Fitting a nanobody to the helical face of HigA

The surface this nanobody covers on the bacterial killer suppression protein HigA is mostly helical. One helix supplies a pair of arginines, a glutamate and several hydrophobic side chains, while a neighbouring helical region, a little strand and some loop residues complete the patch. All three of the nanobody's binding loops, CDR1, CDR2 and CDR3, reach it.

The HigA sequence is: MDVNFKSKKLKKVCESMKELQKNFGRQCARKIARRLEVLVSADNLEHVPHTPPERCHQLTQDKDELFAVDVEKQWRIIFIPDHNPIPRKKDGGIDKEKITSIVITDICEDYHR

The starting nanobody is: EVQLVESGGGLVQPGGSLRLSCAASGFIFHIYGMSWVRQAPGKGLEWVSYINGLGDDTNYADSVKGRFTISRDNSKNTLYLQMNSLRAEDTASYYCARVTGSRRTEDVWGQGTLVTVSS

Computed backbone of the complex, before any changes:
């Protein structure tokens, strides 16, 4: 998929292993890079694994536009579909097979776990 | 814009060695897999080698196993191919390519660098 970043700051953090390591530490930075590789290599959002280690999932019920992949422990990559309009099924749920572009909005620790 | 620029090709004798380089720009290098692909004069494309984004998963065509080594330096945005024990049949234009998709399709190509193996 096409992978874009919501902010210049987030893009700059992800654009080199040195910046990733500075912001997240060595082991977490490698896992972030591996998850980003899975996202760019997927043909569409349906092809991103729902199983460990990625556990790709929608953060709220099936009409919410927020998605996550797990990095480690409570760390996640948060993203949204980058389509206008966002492709939807007849039931109003997001049609993941038609999502070929995403925007990374955050890389954060989820303390709710 | 995404760019790949190969270098290091040239004339070498059989049994010799060469190291090819590929300079990448315009994309986040360390999150993409990369391949080397070659084309002998008047022939089709032959896949040579693959390396993943982090550089910890590699694969080779049977014709080059044990002689060629793919590597990358993510701090320099550079892909390498170390070619040892070169043979006349290794004569080709060598291309680096960015890999994407579930079928590991090459989506961006360099211009190529010519390797000639001859006495």
């Amino acid at each position: 998929m096409d992978v874009n970043f919501k902010s210049k700051k987030l893009k700059k953090v992800c654009e080199s292993m040195k910046e990733l390591q500075k912001n997240f530490g060595r082991q977490c930075a490698r896992k972030i890079a591996r998850r980003l590789e899975v996202l760019v290599s997927a043909d569409n959002l349906e092809h991103v694994p729902h199983t460990p280690p990625e556990r790709c999932h929608q953060l709220t019920q099936d009409k919410d536009e927020l998605f996550a992949v797990d990095v480690e422990k409570q760390w996640r990559i948060i993203f949204i579909p980058d389509h206008n309009p966002i492709p939807r099924k007849k039931d109003g749920g997001i049609d993941k097979e038609k999502i070929t572009s995403i925007v990374i909005t955050d890389i954060c620790e989820d303390y709710h776990r | 814009e995404v760019q790949l620029v190969e270098s290091g090709g040239g004339l070498v004798q059989p049994g010799g060695s060469l190291r090819l380089s590929c300079a990448a720009s315009g994309f986040i290098f360390h999150i993409y897999g990369m391949s080397w692909v070659r084309q002998a004069p008047g022939k089709g494309l032959e896949w040579v080698s693959y390396i993943n984004g982090l550089g910890d998963d590699t694969n080779y065509a049977d014709s080059v196993k044990g002689r060629f080594t793919i590597s990358r330096d993510n701090s320099k945005n550079t892909l390498y191919l170390q070619m040892n024990s070169l043979r006349a049949e290794d004569t080709a234009s060598y291309y680096c390519a960015r890999v994407t998709g579930s079928r590991r399709t090459e989506d961006v190509w360099g211009q190529g660098t010519l390797v000639t193996v001859s006495s």

Residues are numbered sequentially along each chain, without an antibody numbering scheme. The structures and binding outcomes here are computational estimates, and none has been measured. Each variant is built from the best design so far, called the reference, and compared with it. Swaps carry forward only when predicted binding improves.

The first variant puts arginine in place of Gly53 in CDR2, and predicted binding is sharply reduced. In the reference, the glycine backbone hydrogen-bonds to HigA's Glu37. With arginine, the nanobody has no reliably modelled position on the target. A positive charge near a glutamate sounds attractive, but a backbone that approaches this closely probably leaves little room for a long side chain.

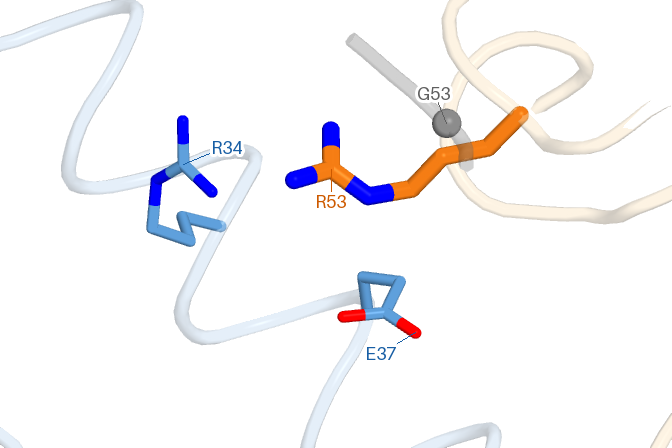
Arginine in place of Gly53 near HigA's Arg34 and Glu37, with the old residue in gray, the new one in orange and the target's residues in blue. These views use one predicted model apiece and draw its polar contacts as dashes; the discussion ignores those that don't recur across predictions.

With aspartate in place of Gly101 in CDR3, predicted binding is reduced. The glycine makes a backbone-to-backbone hydrogen bond with the target's Ser41, whereas aspartate only grazes Ser41 and Asp43. The nanobody's Ser102 also loses a hydrogen bond to HigA's Asp43, and its Ile31 comes away from HigA's Val40. The added side chain may disturb the close backbone pairing, with repulsion from Asp43 a possible extra cost.

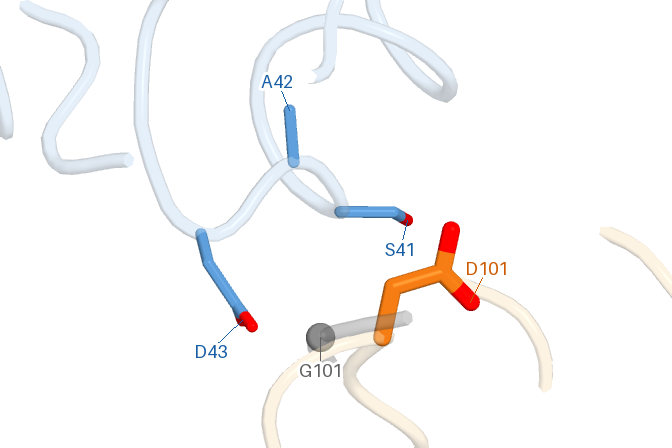
Aspartate in place of Gly101, beside HigA's Ser41, Ala42 and Asp43.

Leucine in place of the same Gly101 greatly reduces predicted binding. Where glycine pairs with the backbone of HigA's Ser41, this variant yields no dependable bound arrangement. Leucine is uncharged, so charge alone cannot explain the trouble at this position. The loop more likely needs glycine's small size or its unusual backbone freedom.

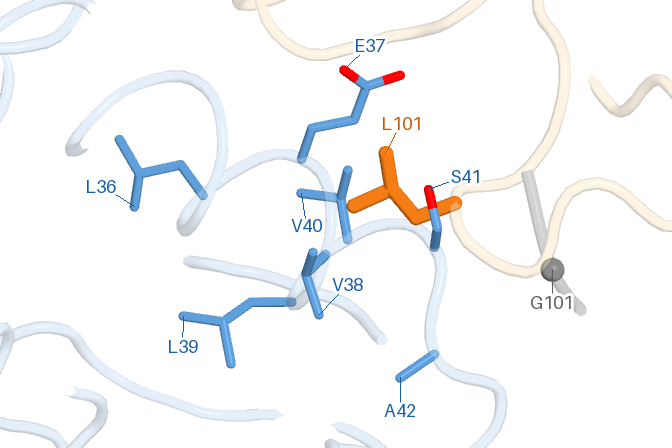
Leucine in place of Gly101, laid onto the reference's pose beside HigA's residues Leu36 through Ala42.

Next comes glycine in place of Ser102 in CDR3, which leaves predicted binding essentially unchanged. The hydrogen bond from the serine side chain to the target's Asp43 disappears, but the backbone bonds to the target's Ser41 and Asp43 survive. The backbone seems to do the important work here. The reference keeps its serine.

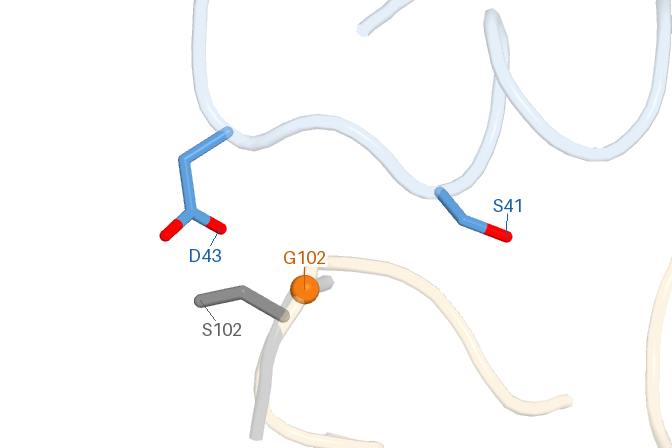
Glycine in place of Ser102, with HigA's Ser41 and Asp43.

Predicted binding is reduced with phenylalanine in place of Tyr32 in CDR1. Both rings rest against HigA's Val40, and the only chemical difference is tyrosine's hydroxyl. The contacts do not explain the loss.

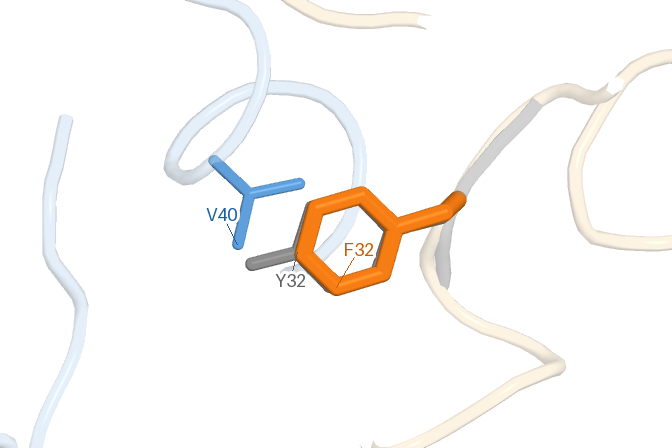
Phenylalanine in place of Tyr32, next to HigA's Val40.

Serine in place of Thr105 in CDR3 leaves predicted binding about the same. Neither residue keeps up a contact with the target, so removing a methyl group here plausibly makes little difference to the interface.

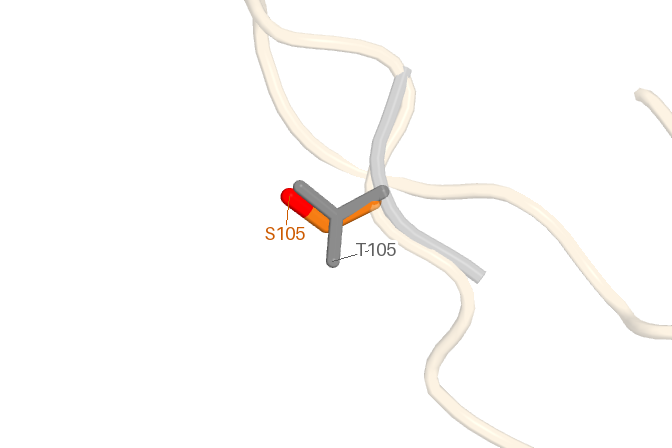
Serine in place of Thr105, with no target residue near enough to be drawn.

Putting aspartate in place of Leu54 in CDR2 reduces predicted binding severely. Leucine lies against HigA's Arg30 and Arg34, while the aspartate variant cannot be placed on the target with confidence. Two arginines might seem to invite an acid, but each has a hydrocarbon stem beneath its charged tip. Leucine may be covering those stems, a job for which a short, charged side chain is poorly suited.

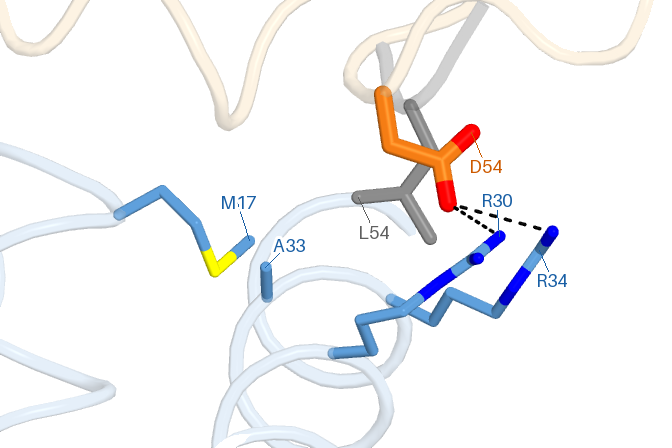
Aspartate in place of Leu54, among HigA's Met17, Arg30, Ala33 and Arg34.

The next variant combines tryptophan in place of His30 in CDR1 with isoleucine in place of Thr100 in CDR3, and predicted binding is reduced. Tryptophan keeps histidine's hydrogen bond to the backbone of HigA's Cys14 and its contact with Ser16, but trades the target's Glu15 and Met17 for Leu20, Ala33 and Leu36. Isoleucine, having no hydroxyl, loses threonine's hydrogen bond to the backbone of HigA's Val40.

The effects spread. The nanobody's Ile31 and Tyr32 gain contacts near the start of the target chain, while its Gly33 and Gly53 lose their backbone bonds to HigA's Glu37 and its Leu54 leaves HigA's Arg30. This suggests a shift in how the nanobody sits, though neither swap can be blamed alone.

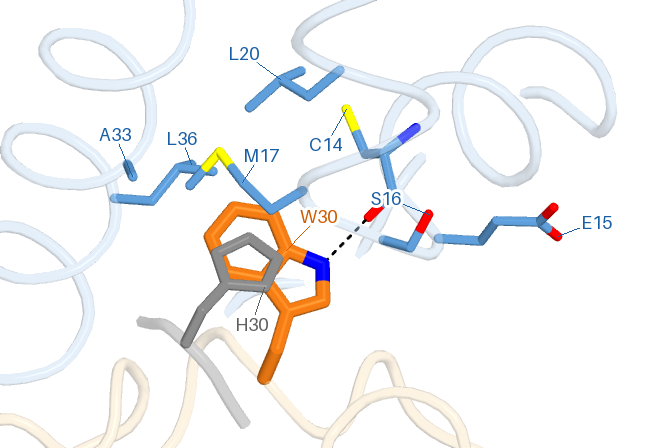
Tryptophan in place of His30, with HigA's Cys14 through Met17, Leu20, Ala33 and Leu36.

With glutamate in place of Ile28 in CDR1, predicted binding is sharply reduced. Isoleucine touches the target's Phe5 and Glu15. Glutamate retains only the Glu15 contact, and the nanobody's Ile31 also loses touch with HigA's Val40. The likely cost is twofold, since hydrophobic packing against a ring is gone and one acid now sits beside another.

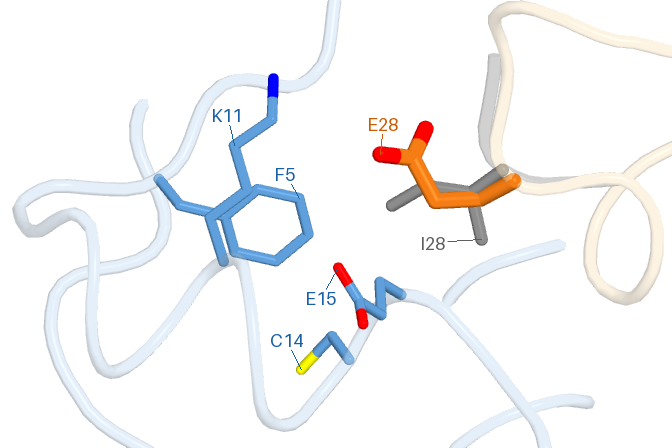
Glutamate in place of Ile28, near HigA's Phe5, Lys11, Cys14 and Glu15.

Tyrosine in place of Ile31, in the same loop, greatly reduces predicted binding. Isoleucine nestles against Leu36, Glu37 and Val40 on the target helix, and with tyrosine no trustworthy complex emerges. A spot that suits a compact, branched side chain may be too tight for a long, rigid aromatic one.

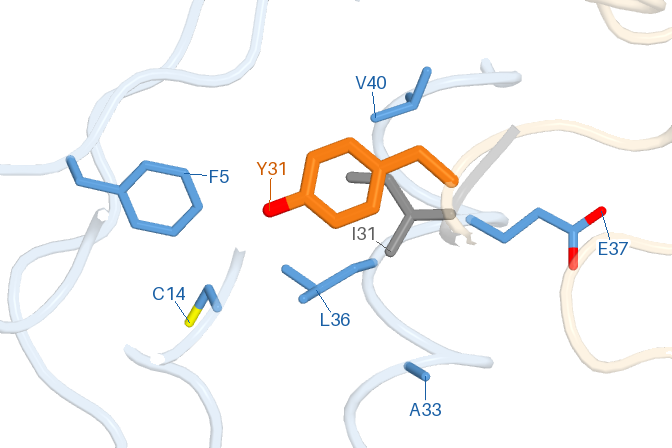
Tyrosine in place of Ile31, with HigA's Phe5, Cys14, Ala33, Leu36, Glu37 and Val40.

Another variant pairs phenylalanine in place of His30 in CDR1 with aspartate in place of Asn52 in CDR2. Predicted binding is improved. Phenylalanine gives up the hydrogen bond to HigA's Cys14 and the contact with its Glu15, keeps its Ser16 and Met17, and reaches its hydrophobic Leu20 and Ala33. The asparagine only brushes the target's Arg34 and Glu37, whereas aspartate brings a negative charge close to that glutamate, normally a liability.

Elsewhere, the nanobody's Leu54 gains contact with HigA's Ala33, and its Thr100 loses the bond to HigA's Val40. Better hydrophobic packing could outweigh the polar losses, but this variant does not separate the two swaps. Both carry forward into the new reference.

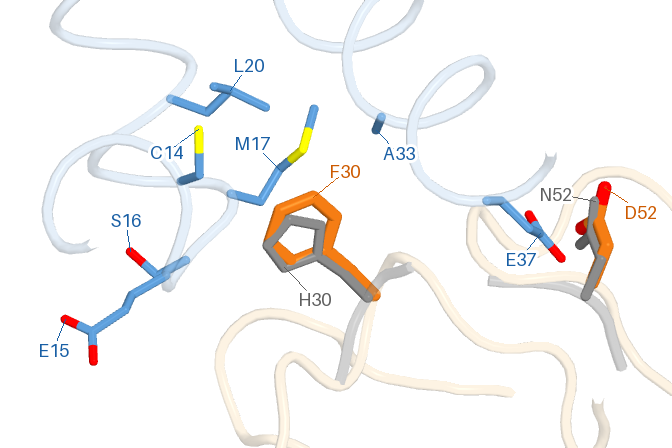
Phenylalanine in place of His30 and aspartate in place of Asn52, with HigA's Cys14 through Met17, Leu20, Ala33 and Glu37.

On this background, lysine in place of Gly101 in CDR3 reduces predicted binding steeply. The backbone bond to HigA's Ser41 gives way to a glancing contact, and the nanobody's Ser102 loses both its backbone and side-chain bonds to the target's Asp43. Acidic, hydrophobic and basic replacements all fare worse than glycine, which points to a constraint on space or backbone shape.

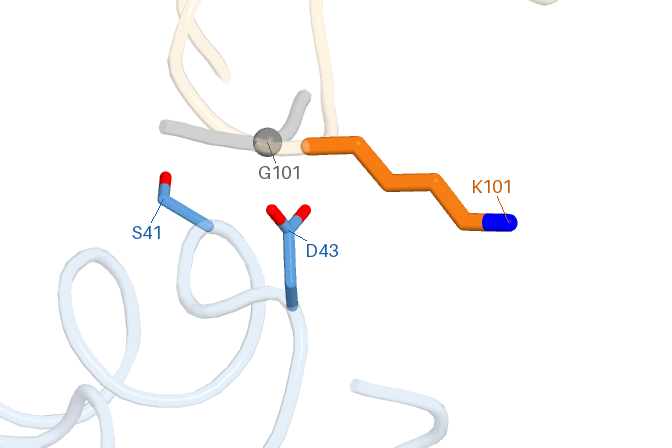
Lysine in place of Gly101, beside HigA's Ser41 and Asp43.

Histidine in place of Gly53 in CDR2 leaves predicted binding greatly reduced. The ring lies against the target's Ala33, Arg34 and Glu37, but glycine's backbone bond to Glu37 is gone. So is the bond from the nanobody's Gly33 to that glutamate, along with the contact between its Leu54 and HigA's Ala33. Even moving the nanobody's Asp52 away from the like charge does not compensate. As with arginine, bulk here probably pushes the loop off the helix.

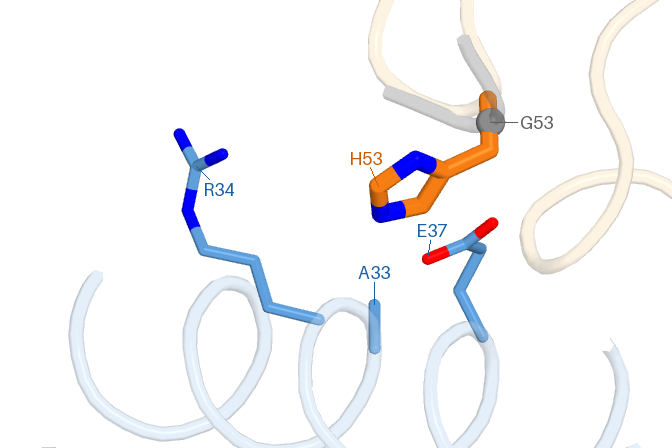
Histidine in place of Gly53, with HigA's Ala33, Arg34 and Glu37.

With histidine in place of Phe30 in CDR1 and threonine in place of Ser102 in CDR3, predicted binding is reduced. Histidine recovers its bond to HigA's Cys14 but loses the target's Leu20 and Ala33. Threonine keeps serine's hydrogen bonds and adds packing against the target's Asp43 and His47. The nanobody's Thr100 also regains its bond to HigA's Val40, and its Ile31 reaches HigA's Ala33. Extra hydrogen bonds evidently do not guarantee a better prediction. Losing phenylalanine's packing is a plausible cause, although the paired swaps leave that uncertain.

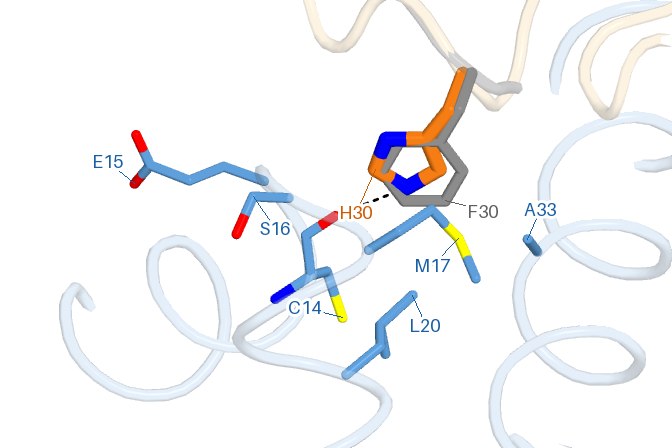
Histidine in place of Phe30, with HigA's Cys14 through Met17, Leu20 and Ala33.

Leucine in place of Gly33 in CDR1 improves predicted binding. Glycine offers a backbone hydrogen bond to HigA's Glu37, and leucine instead lays its side chain against that residue. The gain may come from covering the glutamate's hydrocarbon portion while the nanobody's Gly53 still supplies a hydrogen bond to it. This glycine, then, appears to have spare room beside it. The swap joins Phe30 and Asp52 in the reference.

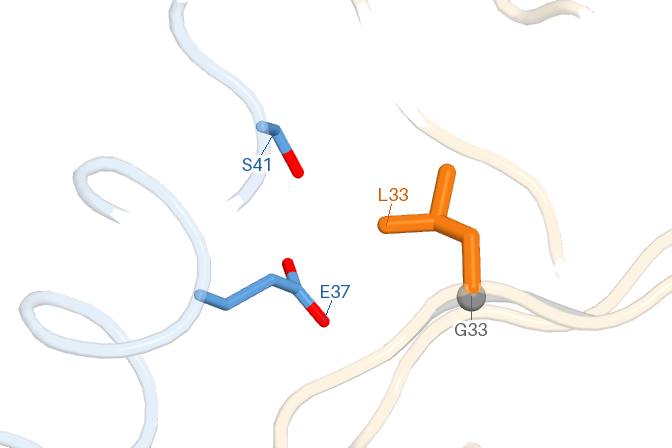
Leucine in place of Gly33, near HigA's Glu37 and Ser41.

Putting isoleucine in place of Asp56 in CDR2 reduces predicted binding. Aspartate forms salt bridges with the target's Arg30 and Arg34, which isoleucine scarcely reaches and cannot pair with by charge. Together with the result at Leu54, this suggests a division of labour within the loop, with leucine packing against the arginines and aspartate meeting their charged tips.

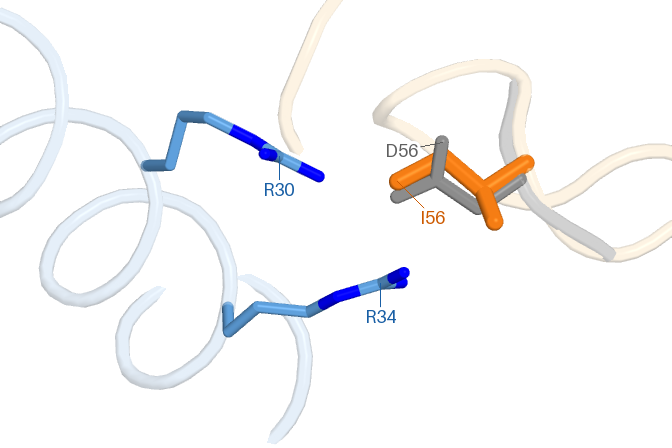
Isoleucine in place of Asp56, beside HigA's Arg30 and Arg34.

Asparagine in place of Asp52 in CDR2, together with threonine in place of Ser102 in CDR3, leaves predicted binding effectively unchanged. In the current reference, the aspartate has a salt bridge to HigA's Arg34 as well as an unfavourable approach to its Glu37. Asparagine gives up both, so the effects may cancel. Threonine preserves the hydrogen bonds to the target's Asp43 and adds contact with its His47. Neither swap is carried forward.

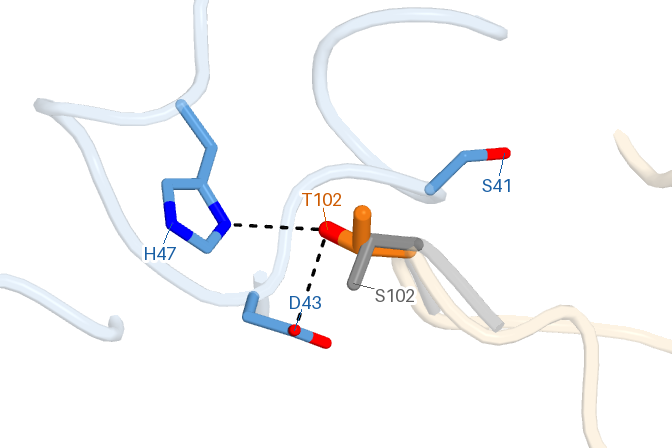
Threonine in place of Ser102, with HigA's Ser41, Asp43 and His47.

The best design overall carries phenylalanine in place of His30, leucine in place of Gly33 and aspartate in place of Asn52. Its predicted binding is improved over the starting nanobody, and its interface is modelled with moderate confidence.

Its sequence is: EVQLVESGGGLVQPGGSLRLSCAASGFIFFIYLMSWVRQAPGKGLEWVSYIDGLGDDTNYADSVKGRFTISRDNSKNTLYLQMNSLRAEDTASYYCARVTGSRRTEDVWGQGTLVTVSS

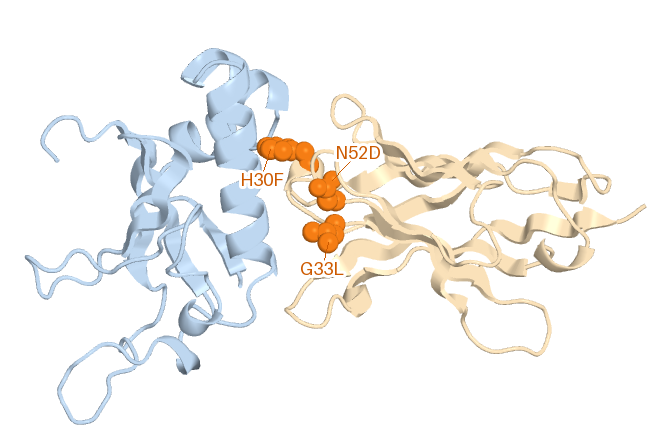
The whole final complex, with HigA in pale blue, the nanobody in pale orange and the side chains that differ from the start as orange spheres.

Against this face of HigA, the predictions favour a CDR1 rich in well-fitted hydrophobic side chains. Ile28 meets the target's Phe5, Ile31 and Tyr32 meet its Val40, and Leu33 lies against its Glu37. Phenylalanine at position 30 appears to suit the target's Met17, Leu20 and Ala33, although that swap is never tested alone. In CDR2, the favoured arrangement is Gly53 bonding to HigA's Glu37, with hydrophobic Leu54 and acidic Asp56 sharing the target's Arg30 and Arg34. CDR3 seems to contribute mainly through its backbone, with Gly101 against HigA's Ser41 and a small residue at position 102 beside HigA's Asp43. Nanobody positions 52 and 105 look tolerant of the conservative swaps tried.

The predictions argue against adding bulk at the nanobody's Gly53 or Gly101, putting an acid in place of Ile28 or Leu54, fitting a large ring at Ile31, or removing the hydroxyl of Tyr32 or the charge of Asp56. They favour adding hydrophobic contact where there is room for it, while preserving the close backbone approaches at positions 53 and 101 and the salt bridges from Asp56.